# Editing a nanobody against a BrnT family toxin

The target was a BrnT family toxin from the Terrabacteria group.

Target sequence: MEFEWDPAKDALNIEKHGIAFEDAEDVFADPERLAEDSTKPEFGEERRRAIGRLGPNVVTVVFTDRNGRRRIISARRADKHERARYDERSETPT

Starting nanobody, numbered sequentially along the chain: QVQLQESGGGLVQAGGSLRLSCAASGGTRDIFSMAWFRQAPGKAREFAAGIKLSRDKTDYEDSVKGRFTISRDNAKNTMYLQMNSLKPEDTAVYYCAARILFQGSRGRDDSGFPYWGKGTQVTVSS

All structures and binding effects described here were computed, and none was measured in an experiment.

## 1. Lys52 to Arg and Phe102 to Leu

This variant was predicted to bind worse than its parent, the starting nanobody. In the parent, Lys52 of CDR2 formed salt bridges with target Asp23 and Asp26. Phe102 of CDR3 packed against target Ile19, Asn57, Val59 and Arg77, and its backbone hydrogen-bonded to that of target Gly18. The variant could not be placed reliably, and neither edit could be blamed alone.

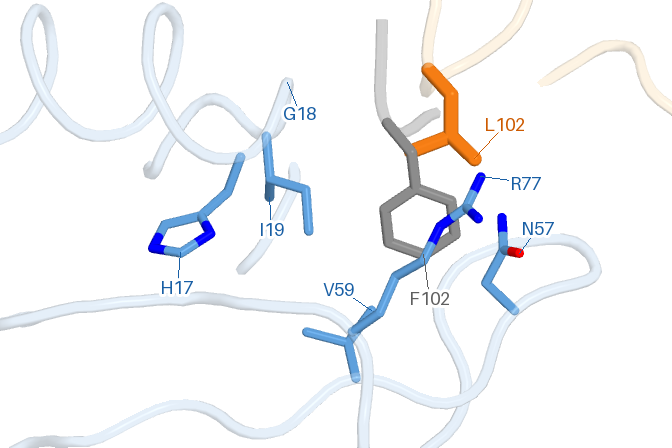
Phe102 to Leu near target Gly18, Ile19, Asn57, Val59 and Arg77, with the old side chain gray, the new one orange and target residues blue. In every panel, a dashed line is a polar contact in that particular model; the text goes by what most predictions agree on, which may be fewer bonds.

## 2. Ser105 to Ala

Predicted affinity increased greatly with this CDR3 edit. Ser105 had made no lasting contact, whereas alanine brushed target Ile14, Gly18, Ala20 and Asp23, and the backbone of binder Gly107 gained a hydrogen bond to target Glu22. Removing a hydroxyl with no steady partner may have let the loop settle against the target. This variant became the parent.

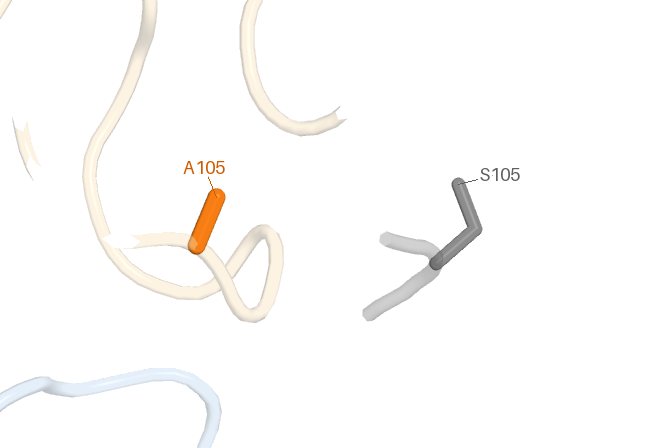
Ser105 to Ala, with the old binder laid onto the new pose and no target residue near enough to draw.

## 3. Arg99 to Asn and Phe102 to Trp

By the model's reckoning, this CDR3 variant was a far weaker binder than the parent. Its position on the target was uncertain. Neutral asparagine could not reproduce the salt bridge from Arg99 to target Asp23, and tryptophan may have been too bulky for the site around target Ile19 and Val59.

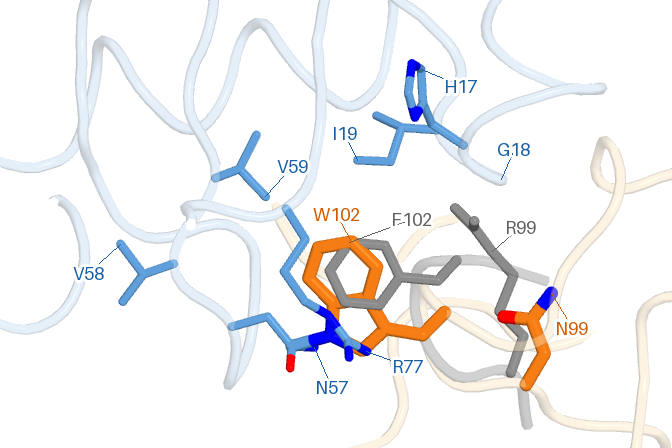
Phe102 to Trp and Arg99 to Asn, with target residues including Gly18, Ile19, Asn57, Val59 and Arg77.

## 4. Phe32 to His and Arg106 to Met

This variant was expected to bind far worse, and no dependable complex emerged. Phe32 of CDR1 had rested against target Asp23, Leu54 and Gly55, while Arg106 of CDR3 had paired with target Asp10 and packed against Ile14. Histidine is more polar than phenylalanine and methionine lacks arginine's charge, so either edit could have contributed.

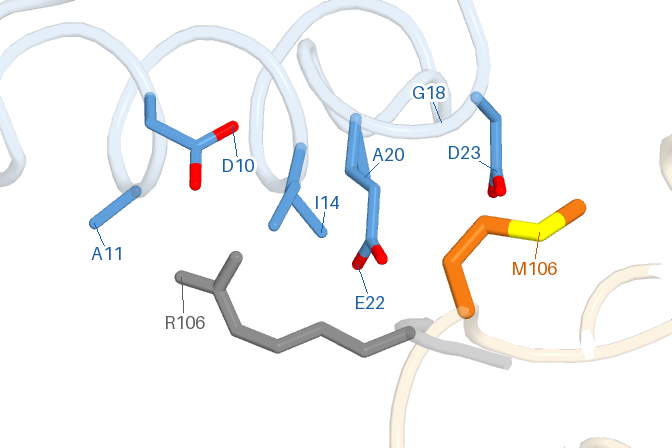
Arg106 to Met near target Asp10, Ala11, Ile14 and Glu22.

## 5. Gln103 to Ser and Gly107 to Ser

Modelled affinity increased after these CDR3 edits. Gln103 had only grazed target Gly18, but Ser103 took over the backbone hydrogen bond to it from binder Phe102. Ser107 kept the backbone bond to target Glu22 and added one from its hydroxyl, a good partner for a carboxylate. Binder Leu101 also reached target Asp23, and Phe102 reached target Arg76. The credit could not be divided, and both serines entered the parent.

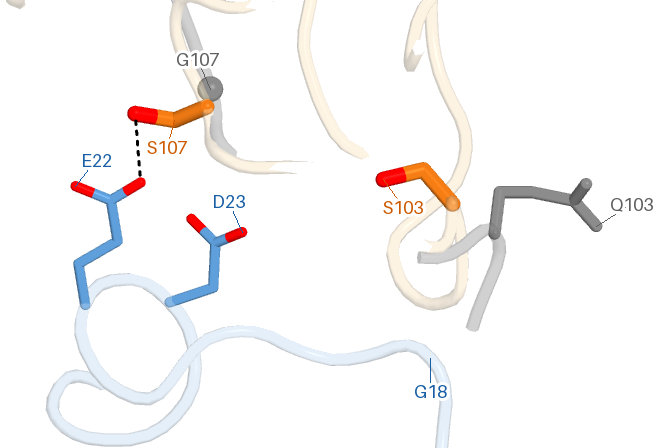
Gly107 to Ser and Gln103 to Ser beside target Gly18, Glu22 and Asp23.

## 6. Arg106 to Val

The model judged this variant a far weaker binder. Short, uncharged valine gave up the salt bridge to target Asp10 and only skimmed target Ile14, Ala20 and Glu22. Binder Ser103 lost its bond to target Gly18, and the recently gained packing of Leu101 and Phe102 disappeared. Arginine's reach and charge apparently anchored CDR3 to the target helix bearing Asp10.

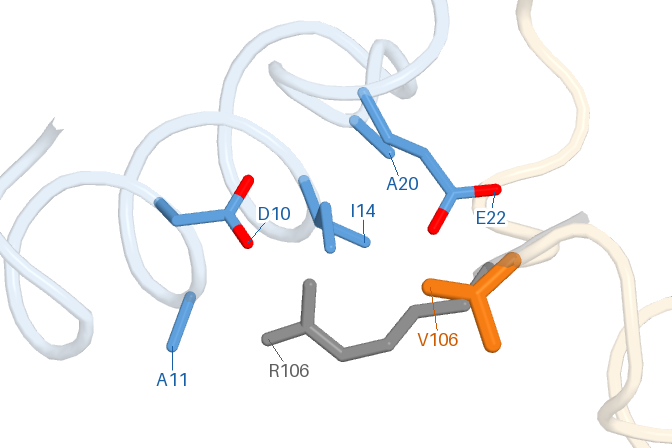
Arg106 to Val among target Asp10, Ala11, Ile14, Ala20 and Glu22.

## 7. Gly112 to Ala

This variant was predicted to bind about as well as the parent. Neither residue at this CDR3 position touched the target consistently, and binder Phe102 slipped away from target Arg76 at no evident cost. The edit was not kept.

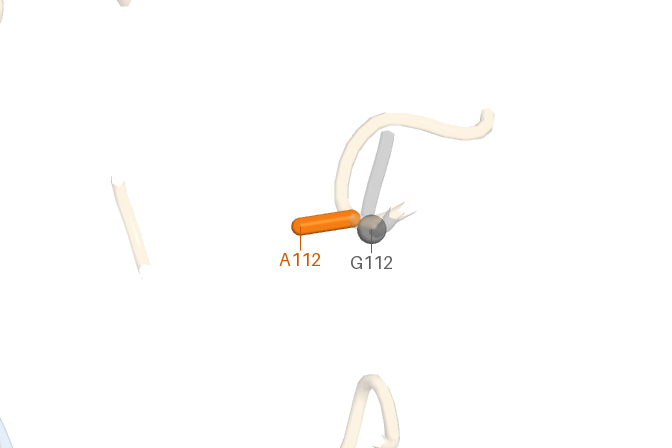
Gly112 to Ala, with no target residue close enough to show.

## 8. Ser54 to Ile and Arg99 to Gly

Computed affinity fell steeply with these edits. In CDR2, Ser54 had grazed target Gly55, whereas isoleucine packed against target Asp26, Leu54 and Gly55. Glycine, however, abolished the salt bridge from position 99 to target Asp23, and binder Lys52 lost its bridge to target Asp26. The lost charge pairs plausibly outweighed the new packing, although isoleucine itself may have intruded.

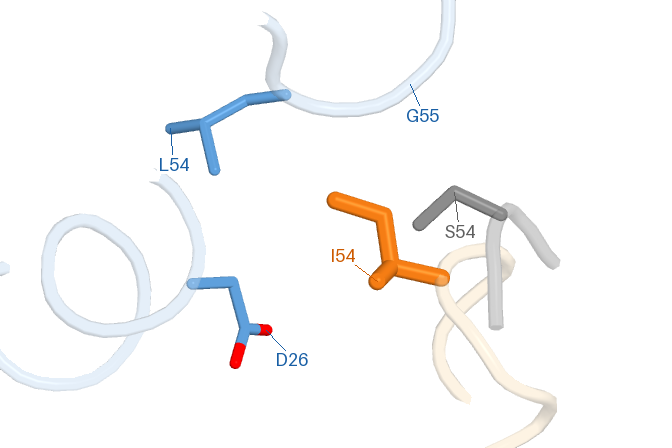
Binder Ser54 to Ile beside target Asp26, Leu54 and Gly55.

## 9. Leu101 to Phe

In the model's estimation, this CDR3 variant was a much weaker binder. Leucine had packed against target Ile19, Asp23, Leu54 and Asn57, and phenylalanine exchanged Asn57 for Val59. Meanwhile binder Phe102 lost target Val59, binder Phe32 lost target Leu54, and binder Lys57 lost its salt bridge to target Asp26. The larger ring seemed to crowd its neighbors off the hydrophobic patch they shared.

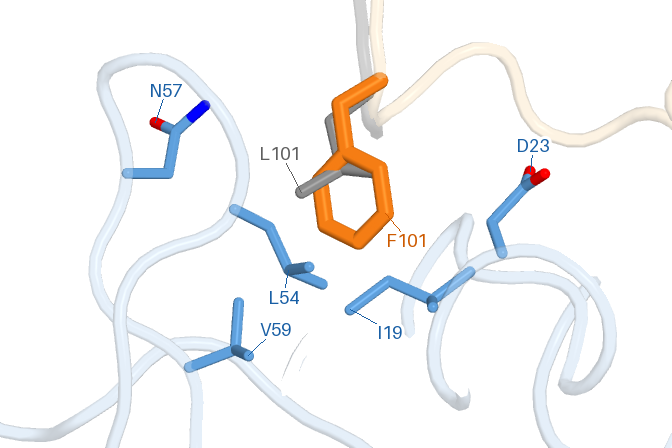
Leu101 to Phe among target Ile19, Asp23, Leu54, Asn57 and Val59.

## 10. Ala105 to Gly

This variant was expected to bind about equally well. Like alanine, glycine lightly touched target Ile14 and Ala20, and it also grazed Asp23. Several nearby contacts lapsed, including the bond from binder Ser103 to target Gly18, without evident penalty. Alanine stayed, but its earlier benefit probably owed more to removing serine's hydroxyl than to packing by the methyl group.

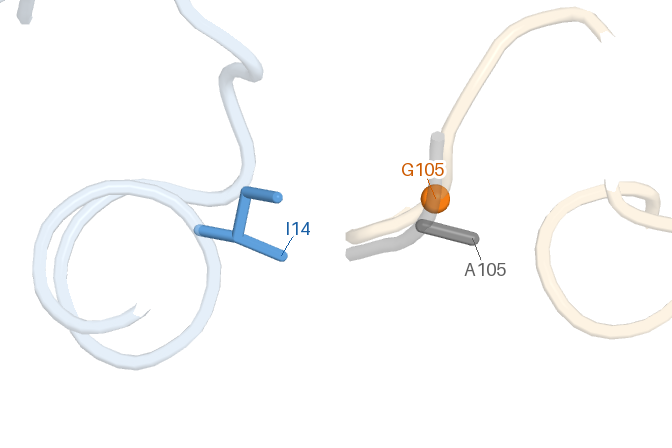
Ala105 to Gly next to target Ile14.

## 11. Leu101 to Val

Predicted affinity was maintained after this edit. Valine held on to target Ile19 and Leu54 but fell short of Asp23 and Asn57, and binder Lys57 lost its bridge to target Asp26. The hydrophobic contacts thus appeared to matter most, and the site accepted a smaller aliphatic residue more readily than a ring. Leucine remained in the parent.

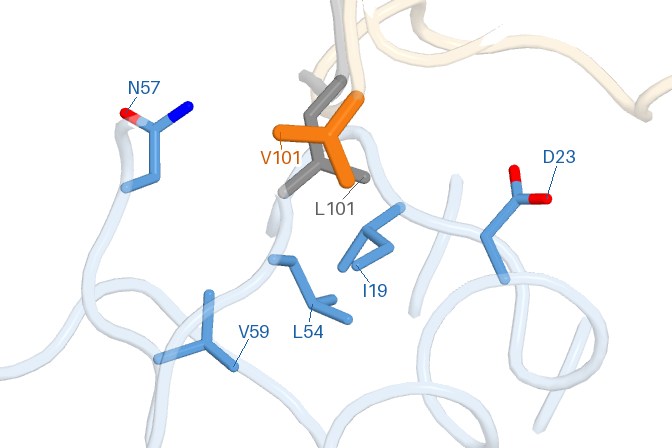
Leu101 to Val with target Ile19, Asp23, Leu54, Asn57 and Val59.

## 12. Phe32 to Ile and Phe102 to Ile

By the model's account, this variant was a far weaker binder. Ile32 only brushed target Asp23, Leu54 and Gly55, and Ile102 kept none of the ring's packing against target Ile19, Asn57, Val59, Arg76 and Arg77. Binder Lys52 lost target Asp23 and gained Glu25, while binder Leu101 left target Ile19. The interface had shifted, suggesting that a branched side chain could not replace a flat ring at one or both positions.

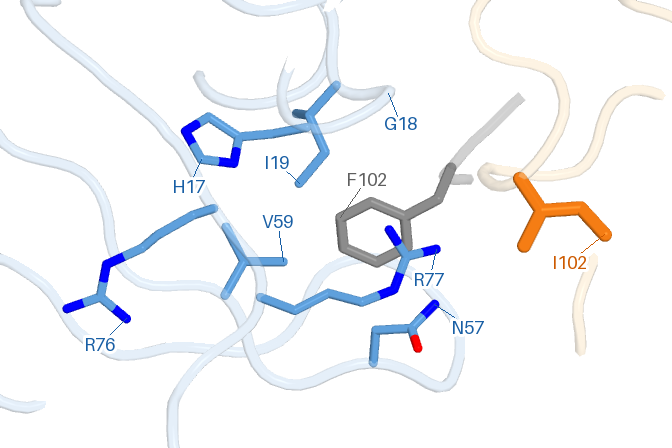
Phe102 to Ile near target Ile19, Asn57, Val59, Arg76 and Arg77.

## 13. Lys52 to Arg

This variant was predicted to bind worse. Arginine preserved the salt bridges to target Asp23 and Asp26, packed against Asp26 and hydrogen-bonded to the backbone of target Glu22. Yet binder Lys57 lost target Asp26, Leu101 lost target Asp23, and Phe102 lost target Arg76. The bulkier charged group may have displaced its neighbors, although similar losses had been tolerated elsewhere. This edit could have accounted for the decline in the first variant.

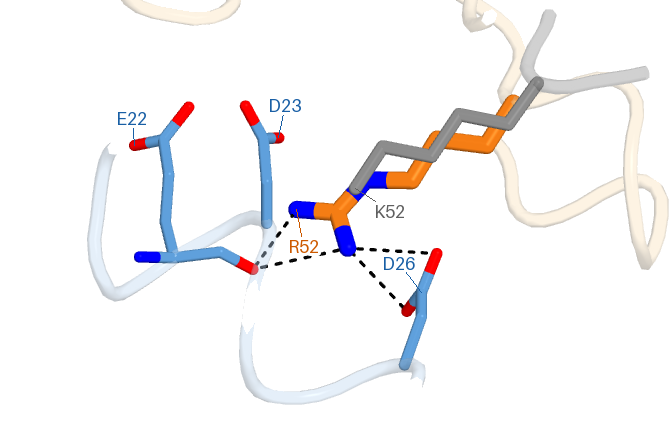
Lys52 to Arg facing target Glu22, Asp23 and Asp26.

## 14. Ser54 to Ala and Ile100 to Tyr

Computed affinity rose with these edits. Binder Ala54 grazed target Gly55 just as serine had, and position 100 in CDR3 made no lasting contact as either isoleucine or tyrosine. The contacts did not explain the gain. Both edits passed into the parent.

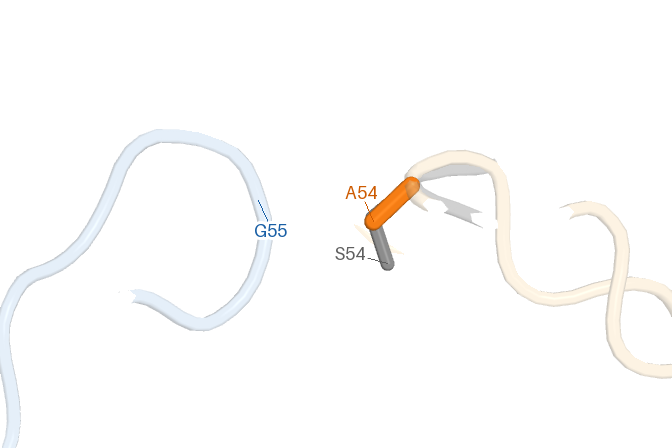
Binder Ser54 to Ala beside target Gly55.

## 15. Arg99 to Leu and Ala105 to Glu

The model rated this variant a far weaker binder and could not place it with confidence. Leucine removed the charge that had paired with target Asp23. Glutamate put a larger, negative side chain where alanine had lightly touched target Ile14 and Ala20, close to an already acidic surface. Either change could have been costly.

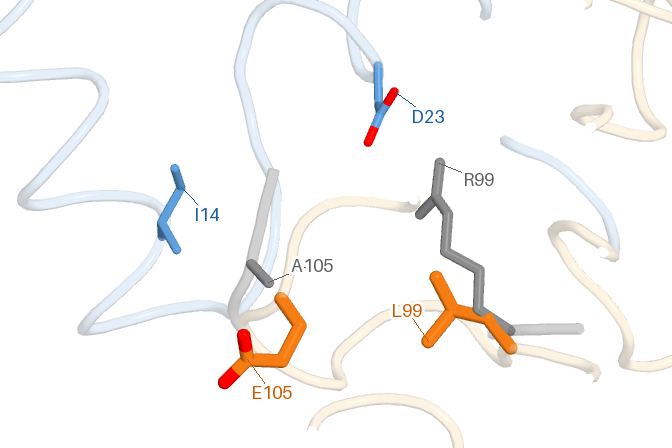
Ala105 to Glu and Arg99 to Leu with target Ile14 and Asp23.

## 16. Phe32 to Met and Lys52 to Asn

This variant was expected to bind far worse, and its binding position was unresolved. Lys52 had bridged target Asp23 and Asp26 and bonded to the backbone of Glu22, a role for which asparagine lacked both length and charge. Flexible methionine may also have substituted poorly for the ring against target Asp23 and Leu54.

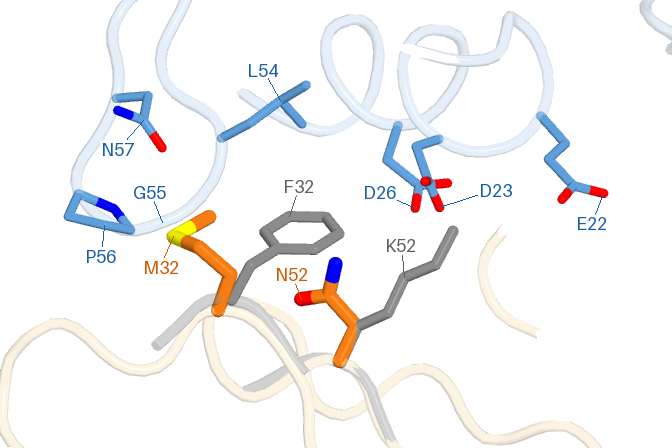
Phe32 to Met and Lys52 to Asn, with the variant laid onto the earlier design's pose near target Glu22, Asp23, Asp26 and Leu54.

## 17. Ser33 to Ala and Gly112 to Ala

Predicted affinity increased after these edits. Neither position touched the target consistently before or after, so the contacts offered no explanation. Gly112 to Ala alone had been neutral in an earlier parent, which pointed to Ala33 in CDR1 or to the combination without settling the matter. Both were carried forward.

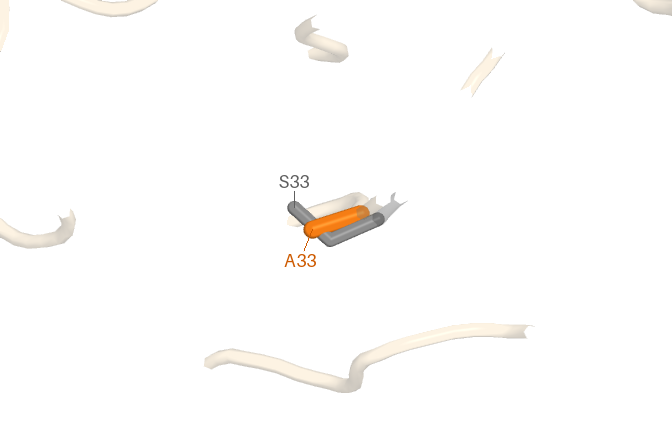
Ser33 to Ala, with no target residue within drawing range.

## 18. Ser103 to His and Ser107 to Tyr

By the model's reckoning, this variant was a far weaker binder, with no trustworthy placement on the target. The parent's serines had brought the CDR3 backbone within hydrogen-bonding distance of target Gly18 and Glu22. A rigid ring at either position may have obstructed that close approach.

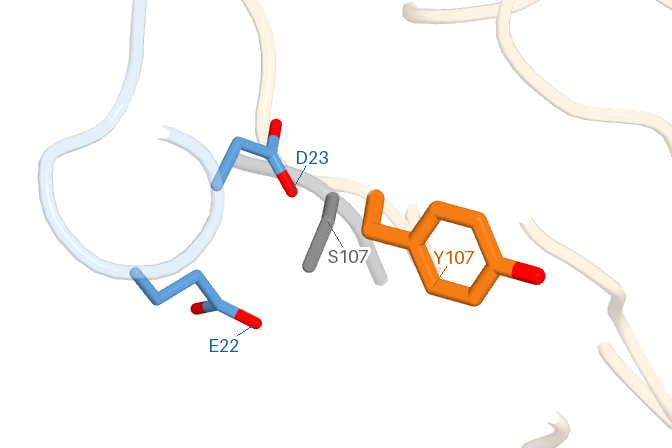
Ser107 to Tyr beside target Glu22 and Asp23.

## 19. Ser107 to Lys and Asp110 to Glu

This CDR3 variant was predicted to bind about as well as the parent. Lys107 kept the backbone hydrogen bond and packing with target Glu22, but lost serine's side-chain bond and formed no salt bridge in its place. Position 110 made no steady contact with either residue. The backbone bond therefore seemed more important than the hydroxyl. Neither edit was kept.

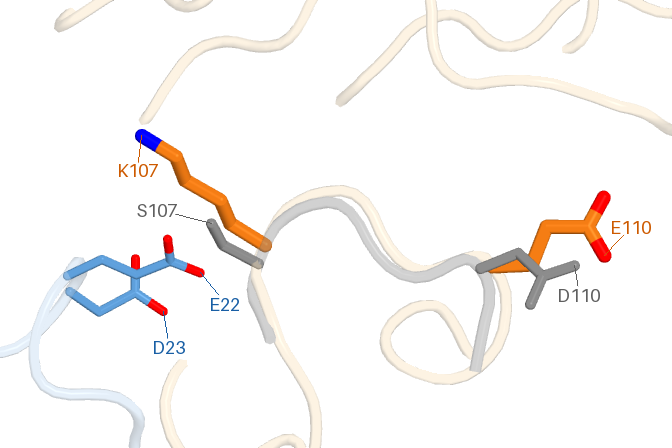
Ser107 to Lys and Asp110 to Glu, with target Glu22 and Asp23.

## The final design

The best design was variant 17, which was predicted to bind far better than the starting nanobody through a confidently modelled interface. It carried Ser33 to Ala, Ser54 to Ala, Ile100 to Tyr, Gln103 to Ser, Ser105 to Ala, Gly107 to Ser and Gly112 to Ala.

Final sequence: QVQLQESGGGLVQAGGSLRLSCAASGGTRDIFAMAWFRQAPGKAREFAAGIKLARDKTDYEDSVKGRFTISRDNAKNTMYLQMNSLKPEDTAVYYCAARYLFSGARSRDDSAFPYWGKGTQVTVSS

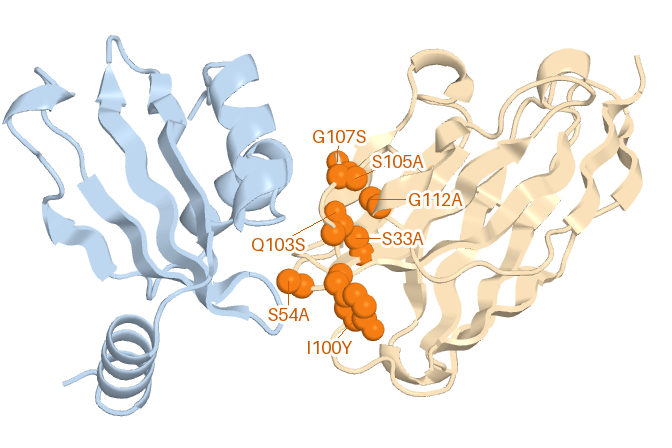
The whole final complex, with the target pale blue, the binder pale orange and side chains that differ from the start as orange spheres.

## What the predictions favored

On the target's acidic helices, the predictions favored long, positive binder side chains: Arg106 for Asp10, Arg99 for Asp23, Lys52 for Asp23 and Asp26, and Lys57 for Glu25 and Asp26. Every variant that removed the charge at binder position 52, 99 or 106 fared far worse, although only Arg106 was neutralized in isolation. At position 52, lysine was preferred even to arginine.

On the patch around target Ile19, Leu54 and Val59, they favored a modest aliphatic residue, leucine or valine, at binder position 101, flanked by Phe32 and Phe102. No variant lacking either ring matched its parent, though each carried a second edit.

Near target Gly18 and Glu22, they favored a close-lying CDR3 that hydrogen-bonded through its backbone at Ser103, Gly104 and Ser107, with alanine or glycine at position 105. The changes to avoid were loss of the positive anchors, a ring at binder position 101 and serine at 105. On the weaker evidence of paired edits, glutamate at 105 and rings at 103 and 107 were also disfavored.